Researcher: How does this starting nanobody sit on its target, a pyridoxamine 5'-phosphate oxidase family protein from a Vulcanimicrobiota bacterium?

Target: MRTVTTETGKLGRNEIEELLREEFIARIGYVDRRGYPYIVPVTYAYDGISFLGYTADGAKLEAMRHHPRVCVEVDRVRDAANWESVVAIGHFAELRGESAVDAVFRIGERLRTIAIADGSSDSARRTYVERLRAPGIAYRIRIEQIHGRFARTAG

Starting design: QVQLQESGGGLVQPGGSLRLSCAASGSSFDSGYMGWYRQTPGNQRELVATIHGPFYIYYADSLKGRFTISRENAENTVYLQMNSLKPEDTAIYYCKYIFMKGIISPEAYWGQGTQVTVSS

Predicted starting complex, target first:
């Protein structure tokens, strides 16, 4: 019988930074007005200190406005024994003015870059960024605590 | 390198109109965003309007819908149409181009500025 060994551990700072820069989907854990927890996937950009987002969903925005301390998870999963995950605790704020422009810009550039890397057509790349035309609100989640973990099969 | 050339400033009567243009030279123009800022004596530069590709346009609330930003596809040129001009619009208007250097590091270029003067 062959035994497979799985190594687990904590991600270092550089590994956390790399994961946040390379990924584009995060999961926000928030609490609504009734006290019920929700987890929703969102597109994000990372600016070195915050997650930046753009949302047209009024309920999610209202919940985070009311309870701004939130959890954010980003991962990369190759399979059940090979993955990396980062969890952050952060503070939501709605952005206005130039800060909102910067956030939307960073999200758009992130989506364009990912579409190019995936080999998507020019039409698909345009579709990725056209989602930013819908009315929406830019926001940030300033990172207060962050931890990362991994699993890898040993050779 | 990106070089920015502004034009279209000048002297205008209250209630008049001006159209500023900002032409970018170089083949890298189609990424990032462009915008207009203005600066009055004794104050910091303030954001007027930005355009990011075909999908995102932002205007500062202080303009009250009097200005329109647009982009000319074939010429790498961004325009600011300024209507119903008032003496308080008197300022130096700057064009700015911002692109991402890497994933998280923006880099900016500024034009030389063009003076807009609205006579009282």
């Amino acid at each position: 019988m062959r035994t497979v060994t799985t190594e687990t551990g904590k991600l270092g700072r550089n590994e956390i930074e790399e994961l946040l820069r390379e990924e584009f989907i995060a999961r926000i854990g928030y609490v609504d007005r009734r006290g019920y927890p929700y987890i929703v996937p969102v597109t994000y950009a990372y600016d070195g200190i915050s997650f930046l987002g753009y949302t047209a969903d009024g309920a999610k925005l209202e919940a985070m406005r009311h309870h701004p301390r939130v959890c954010v998870e980003v991962d990369r999963v190759r399979d059940a024994a090979n993955w990396e995950s980062v969890v952050a605790i952060g503070h939501f704020a709605e952005l206005r003015g130039e800060s909102a422009v910067d956030a939307v810009f960073r999200i758009g550039e992130r989506l364009r870059t990912i579409a190019i890397a995936d080999g998507s057509s020019d039409s698909a790349r345009r579709t990725y960024v056209e989602r930013l035309r819908a009315p929406g609100i830019a926001y940030r989640i300033r990172i207060e605590q962050i931890h990362g973990r991994f699993a890898r099969t040993a050779g | 390198q990106v070089q920015l050339q502004e034009s279209g400033g000048g002297l205008v009567q209250p209630g008049g109109s001006l159209r500023l243009s900002c032409a970018a030279s170089g083949s890298s123009f189609d990424s990032g965003y462009m915008g207009w800022y203005r600066q009055t004596p004794g104050n910091q530069r303030e954001l007027v309007a930005t355009i990011h590709g075909p999908f995102y346009i932002y205007y500062a609330d202080s303009l009250k819908g009097r200005f329109t930003i647009s982009r000319e596809n074939a010429e790498n040129t961004v325009y600011l149409q300024m209507n119903s001009l008032k003496p308080e619009d008197t300022a130096i208007y700057y064009c700015k181009y911002i692109f991402m250097k890497g994933i998280i590091s923006p880099e900016a270029y500024w034009g030389q500025g063009t003076q807009v003067t609205v006579s009282s």

Modeller: All structures and binding outcomes here are computational predictions, not assay results. Numbering is sequential along each chain, with no antibody scheme.

The binder lies across a target helix. Its Tyr33, Thr50, His52, Tyr56, Tyr58, Ile98 and Met100 cover a hydrophobic patch around target Val101, Val104 and Phe105. Binder Tyr37 and Lys96 hold target Glu98 by a hydrogen bond and a salt bridge.

Researcher: Is S31D, in CDR1, bad news for binding?

Modeller: Yes, predicted binding suffers badly. Binder Ser31 only grazes target Glu109 and Arg112, and with aspartate no reliable pose emerges. Repulsion from Glu109 is one possible cause.

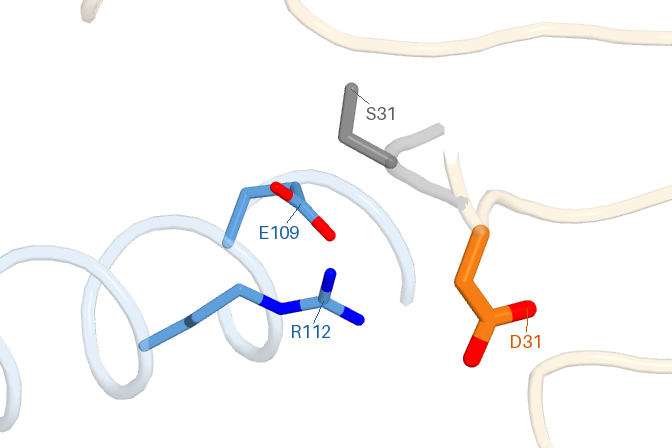
S31D near target Glu109 and Arg112, with the old side chain gray, the new one orange and target residues blue. Only one of the repeated predictions is pictured each time, with dashes for its possible hydrogen bonds; the text counts only contacts that most of the models share.

Researcher: Any binding benefit from F55Y, Y56S and I104L?

Modeller: None, they are a large predicted liability. Originally, binder Phe55 rests on target Val129, Leu132 and Arg133, binder Tyr56 on target Val101 and Val104, and binder Ile104 on target Arg21 and Tyr46. The variant finds no convincing placement. Serine may leave the valines uncovered, but no edit is isolated.

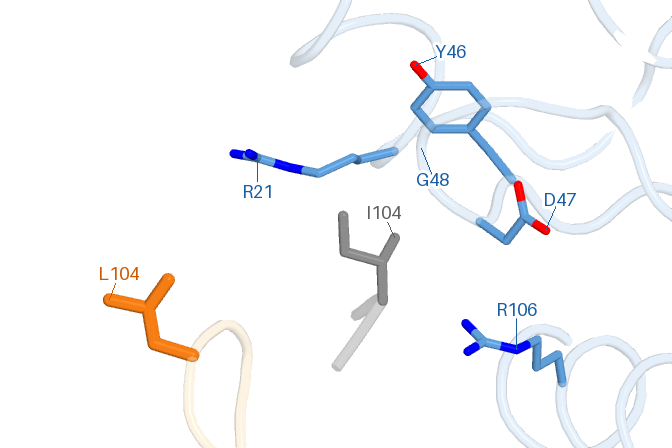
I104L laid onto the earlier pose, near target Arg21, Tyr46 and Arg106.

Researcher: Is H52Y, in CDR2, a gain, a loss or neutral?

Modeller: A predicted gain. Histidine touches target Phe105 and hydrogen-bonds to Glu109. Tyrosine keeps both, adds a bond to Glu109's backbone and reaches target Val104 and Gly108. Its longer, hydroxyl-tipped ring seems suited to this border between hydrophobic and charged surface. This becomes the best design so far.

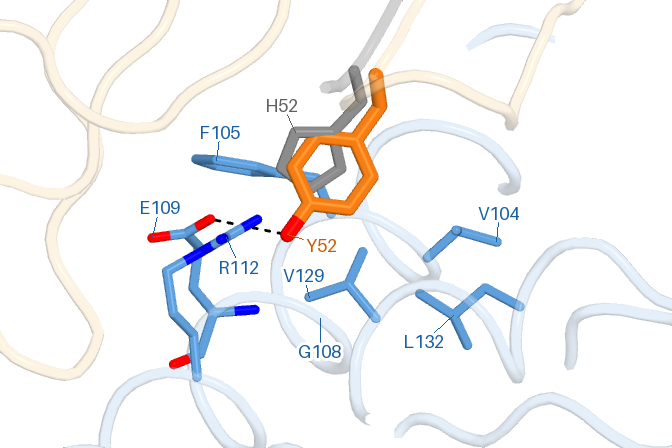
H52Y beside target Val104, Phe105, Gly108 and Glu109.

Researcher: Do Y56L, Y58N and P106R make a stronger or weaker candidate?

Modeller: Much weaker, it seems, with no dependable pose. The two binder tyrosines had covered target Tyr54, Gly97, Val101 and Val104, while binder Pro106 lay against target Arg106. Lost packing or repulsion between arginines could be responsible.

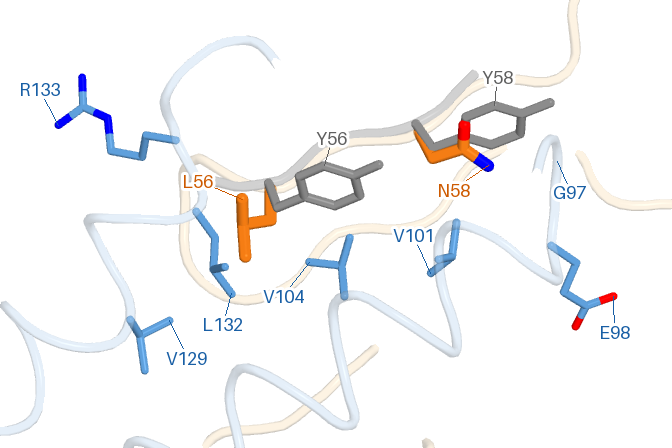
Y56L and Y58N laid onto the earlier pose, near target Gly97, Val101 and Val104.

Researcher: Are Y33P, Y52Q and Y56K bad news?

Modeller: Yes, expected binding falls steeply, and the binder has no settled placement. Three rings leave the patch around target Val101, Val104 and Phe105 together. Proline, glutamine and charged lysine probably cover it poorly, though their shares are unknown.

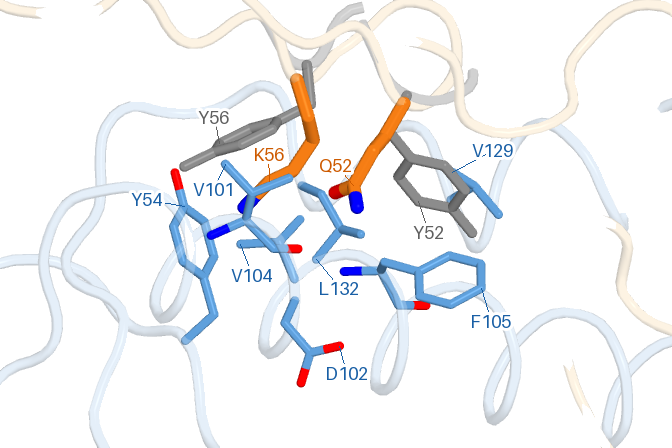
Y52Q and Y56K laid onto the earlier pose, near target Tyr54, Val104 and Phe105.

Researcher: Any benefit from Y33L, Y56L and I98L?

Modeller: Yes, a predicted benefit. Binder Leu33 still meets target Val101 and Phe105, and binder Leu98 still meets Phe105. Binder Leu56 keeps target Tyr54 but leaves the valines. The pose shifts, moving binder Leu47 from target Glu98 onto Gly97 and Val101, and drawing CDR3 off target Arg21. Leucines may let the hydrophobic faces settle together better, but none earns individual credit. All three join the best design so far.

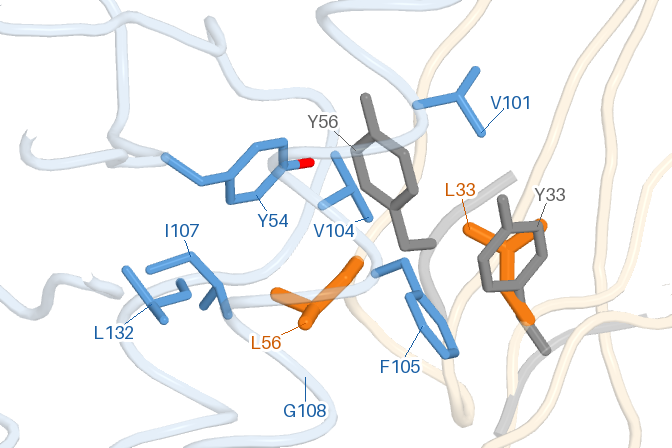
Y56L and Y33L near target Tyr54, Val101, Val104 and Phe105.

Researcher: Gain, loss or neutral for Y58L with F99V?

Modeller: A computed gain. In the shifted pose, binder Tyr58 touches target Arg96 and Ala100 and bonds to Gly97's backbone. Leucine gives up that bond and nestles among target Tyr54, Ala100, Val101 and Val104. Binder Phe55 also gains a backbone bond to target Tyr54 and contact with Tyr128. Binder position 99 only brushes target Phe105 either way, so leucine is the likelier contributor, though untested alone. Both edits enter the best design so far.

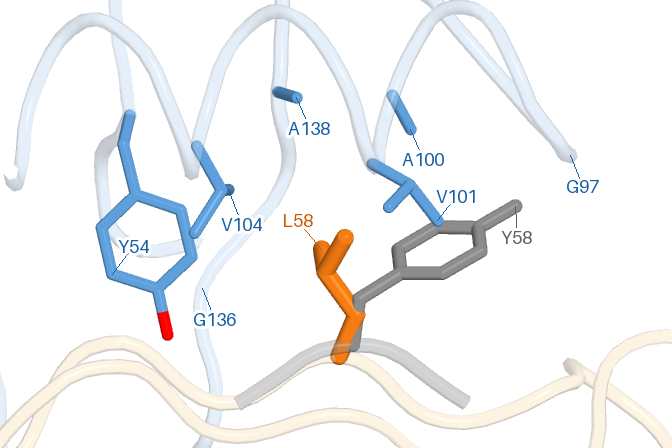
Y58L among target Tyr54, Ala100, Val101 and Val104.

Researcher: Stronger or weaker with L33P?

Modeller: Far weaker, by prediction. Proline retains target Phe105 but loses Val101, and binder Tyr52 loses its bond to target Gly108's backbone. Proline may be too short here, or may distort CDR1.

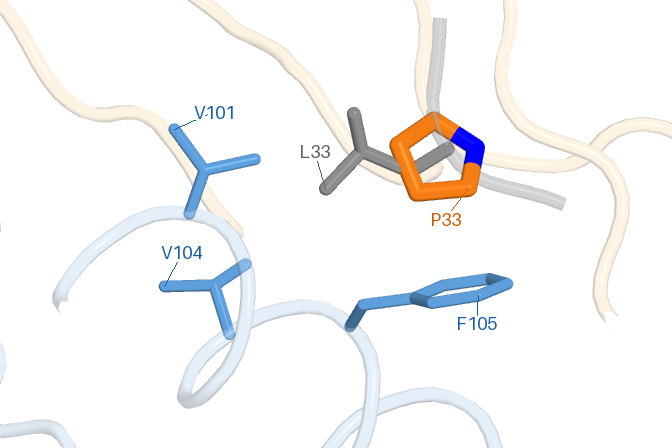
L33P beside target Val101, Val104 and Phe105.

Researcher: Are T50L, P54Y and F55Y bad news?

Modeller: Yes, modelled binding suffers. Binder Leu50 adds target Val104 to threonine's Val101 contact, but binder Leu58 loses both, perhaps through crowding. Binder position 54 stays peripheral. Binder Tyr55 abandons target Tyr54, Arg125 and Tyr128 for Val129, Leu132 and Arg133.

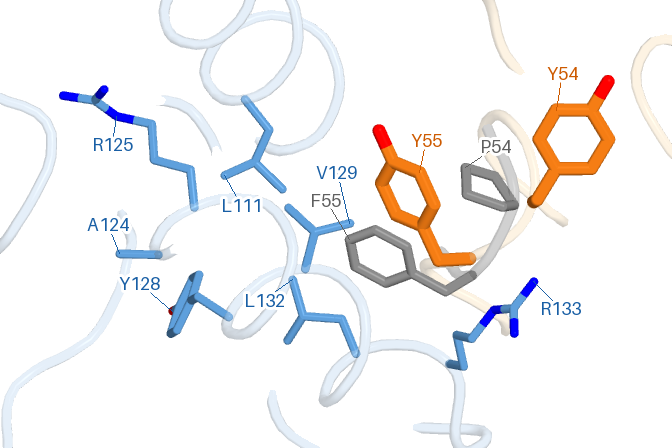
F55Y and P54Y near target Arg125, Tyr128, Val129 and Arg133.

Researcher: Any benefit from L33Q, Y52A and F55L?

Modeller: None, a heavy liability is predicted. Binder Gln33 bonds to the target backbone at Val101 and Phe105, but brings a polar group onto a hydrophobic patch. Binder Ala52 touches only target Val104, forfeiting tyrosine's hydrogen bonds, and binder Leu55 only target Val129. The new bonds apparently cannot repay those losses.

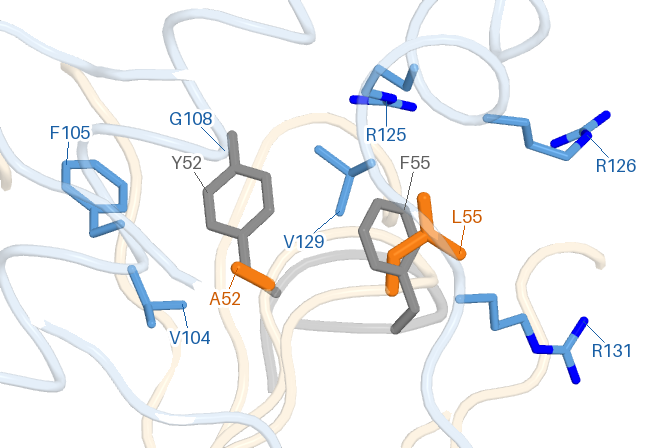
F55L and Y52A near target Val104, Phe105, Gly108 and Val129.

Researcher: How would you label G32L, in CDR1?

Modeller: A large predicted loss. Neither residue makes lasting contact with the target, yet binder Phe55 slips from target Tyr54 and Tyr128. The effect looks indirect: glycine may allow a loop shape that leucine cannot.

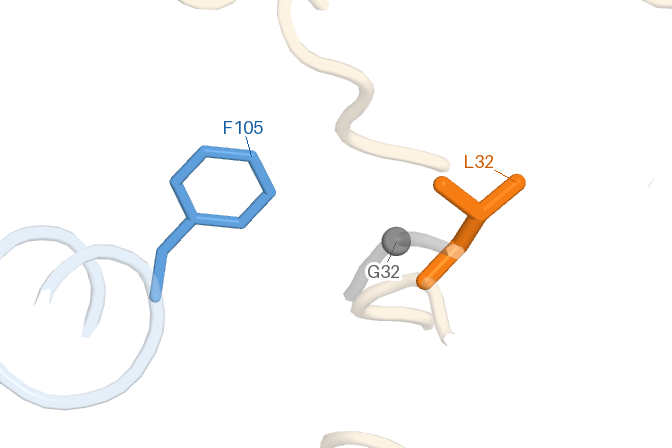
G32L with target Phe105.

Researcher: Stronger or weaker with F55W and L98I?

Modeller: Weaker, it seems. Binder Ile98 meets target Phe105 just as leucine does. Binder Trp55 keeps target Arg125 and reaches Asp122, Arg126 and Val129, but loses Tyr128 and the backbone bond to target Tyr54. The bigger ring may not fit phenylalanine's place, though either edit could contribute.

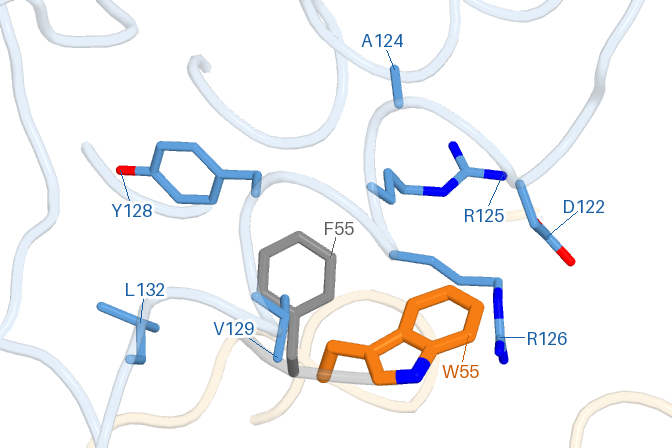
F55W near target Asp122, Arg125, Arg126 and Tyr128.

Researcher: Are G32L, L33F and F55Y bad news?

Modeller: Yes, predicted binding drops sharply. Binder Leu32 now touches target Arg112, and binder Phe33 keeps leucine's partners. Binder Tyr55 again leaves target Tyr54 and Tyr128, this time for Val129, Glu130 and Arg133. G32L alone is already costly, so the other edits are hard to judge.

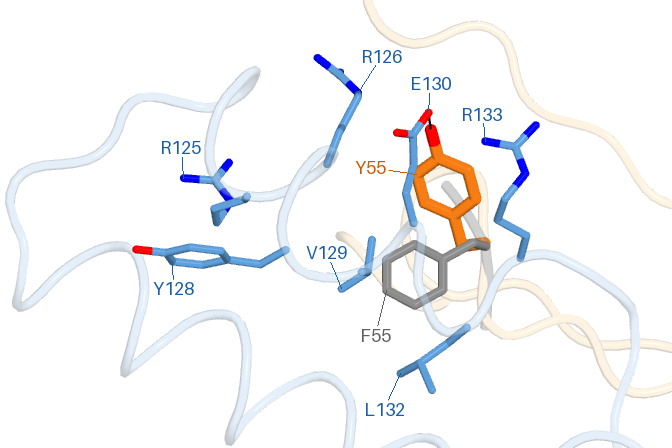
F55Y near target Tyr128, Val129, Glu130 and Arg133.

Researcher: Any benefit from L56M and L58M?

Modeller: None, the computed penalty is large. Both methionines keep the leucines' partners, and binder Met56 adds target Leu132, so their own contacts don't explain it. Binder Phe55 does lose target Tyr54 and Tyr128, suggesting that branched leucines position CDR2 better.

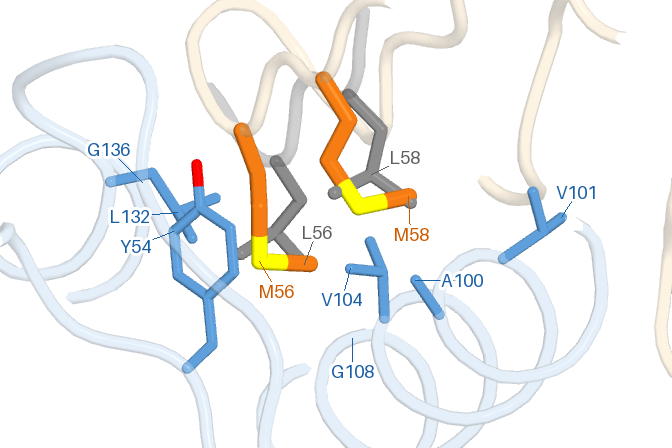
L58M and L56M near target Tyr54, Ala100, Val104 and Leu132.

Researcher: Gain, loss or neutral for L58N?

Modeller: A steep predicted loss. Asparagine touches target Ala100 and bonds to its backbone, but gives up target Tyr54, Val101 and Val104. A polar amide seems a poor filling for this hydrophobic pocket.

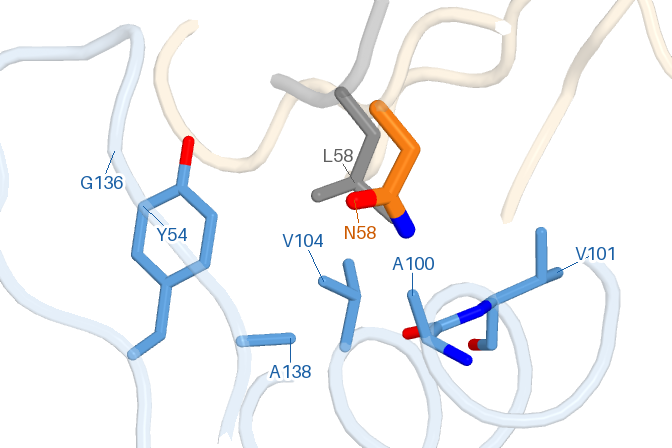
L58N among target Tyr54, Ala100, Val101 and Val104.

Researcher: Stronger or weaker with Y59W?

Modeller: Much weaker, the prediction says. Both rings rest on target Pro135, so that contact gives no explanation. Binder Phe55 again loses target Tyr54 and Tyr128, perhaps because the extra bulk displaces CDR2.

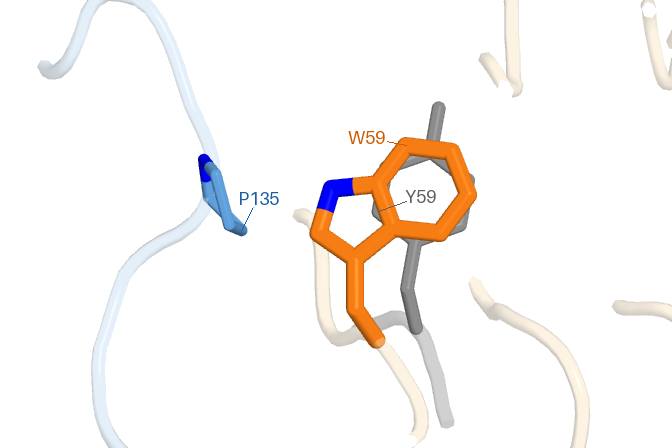
Y59W against target Pro135.

Researcher: Is L58Q bad news?

Modeller: Yes, expected binding suffers greatly. Of leucine's target partners, glutamine keeps only Ala100, and binder Phe55 loses target Tyr128. As with asparagine, polarity is the likely problem.

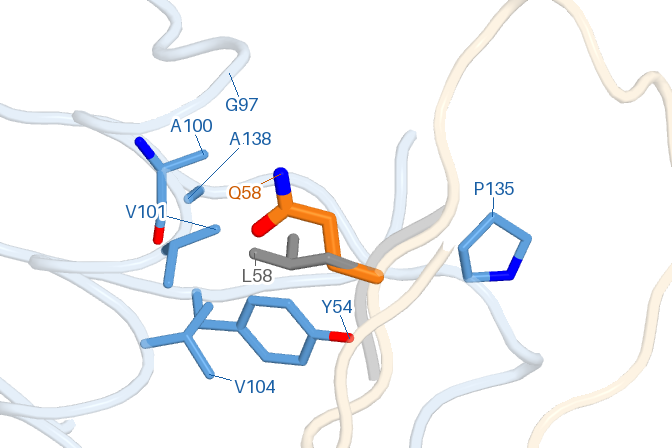
L58Q among target Tyr54, Ala100, Val101 and Val104.

Researcher: Which design is best overall?

Modeller: The one carrying Y33L, H52Y, Y56L, Y58L, I98L and F99V. It is predicted to bind far better than the start, with a confidently modelled interface.

Final design: QVQLQESGGGLVQPGGSLRLSCAASGSSFDSGLMGWYRQTPGNQRELVATIYGPFLILYADSLKGRFTISRENAENTVYLQMNSLKPEDTAIYYCKYLVMKGIISPEAYWGQGTQVTVSS

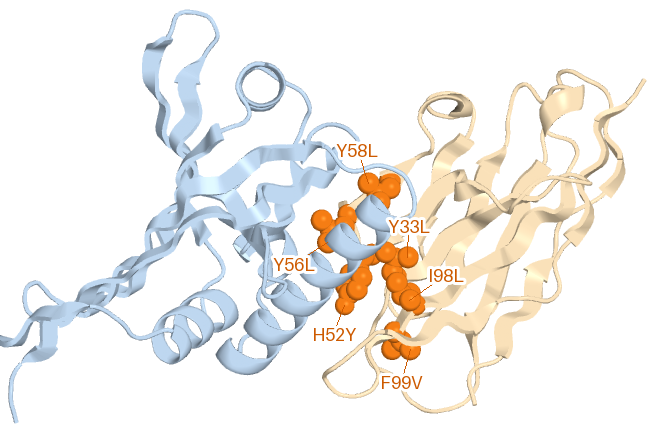
The final complex, with the target pale blue, the binder pale orange and side chains changed from the start as orange spheres.

Researcher: What does this target want from a binder?

Modeller: The predictions favor compact hydrophobic cover over target Tyr54, Ala100, Val101, Val104 and Phe105, supplied by leucines at binder positions 33, 56, 58 and 98. They favor binder Tyr52, packing on the helix while bonding to target Gly108 and Glu109, and binder Phe55, lying against target Arg125 and Tyr128. Binder Tyr37 and Lys96 hold target Glu98 in both the starting and final designs, though neither is varied.

Within the binder, single edits argue against amides at 58, proline at 33, leucine for Gly32, tryptophan for Tyr59 and aspartate at 31. Combined edits also caution against replacing Phe55 or putting methionines at 56 and 58. Extra contacts tend not to pay when they cost the hydrophobic fit or move CDR2 out of place.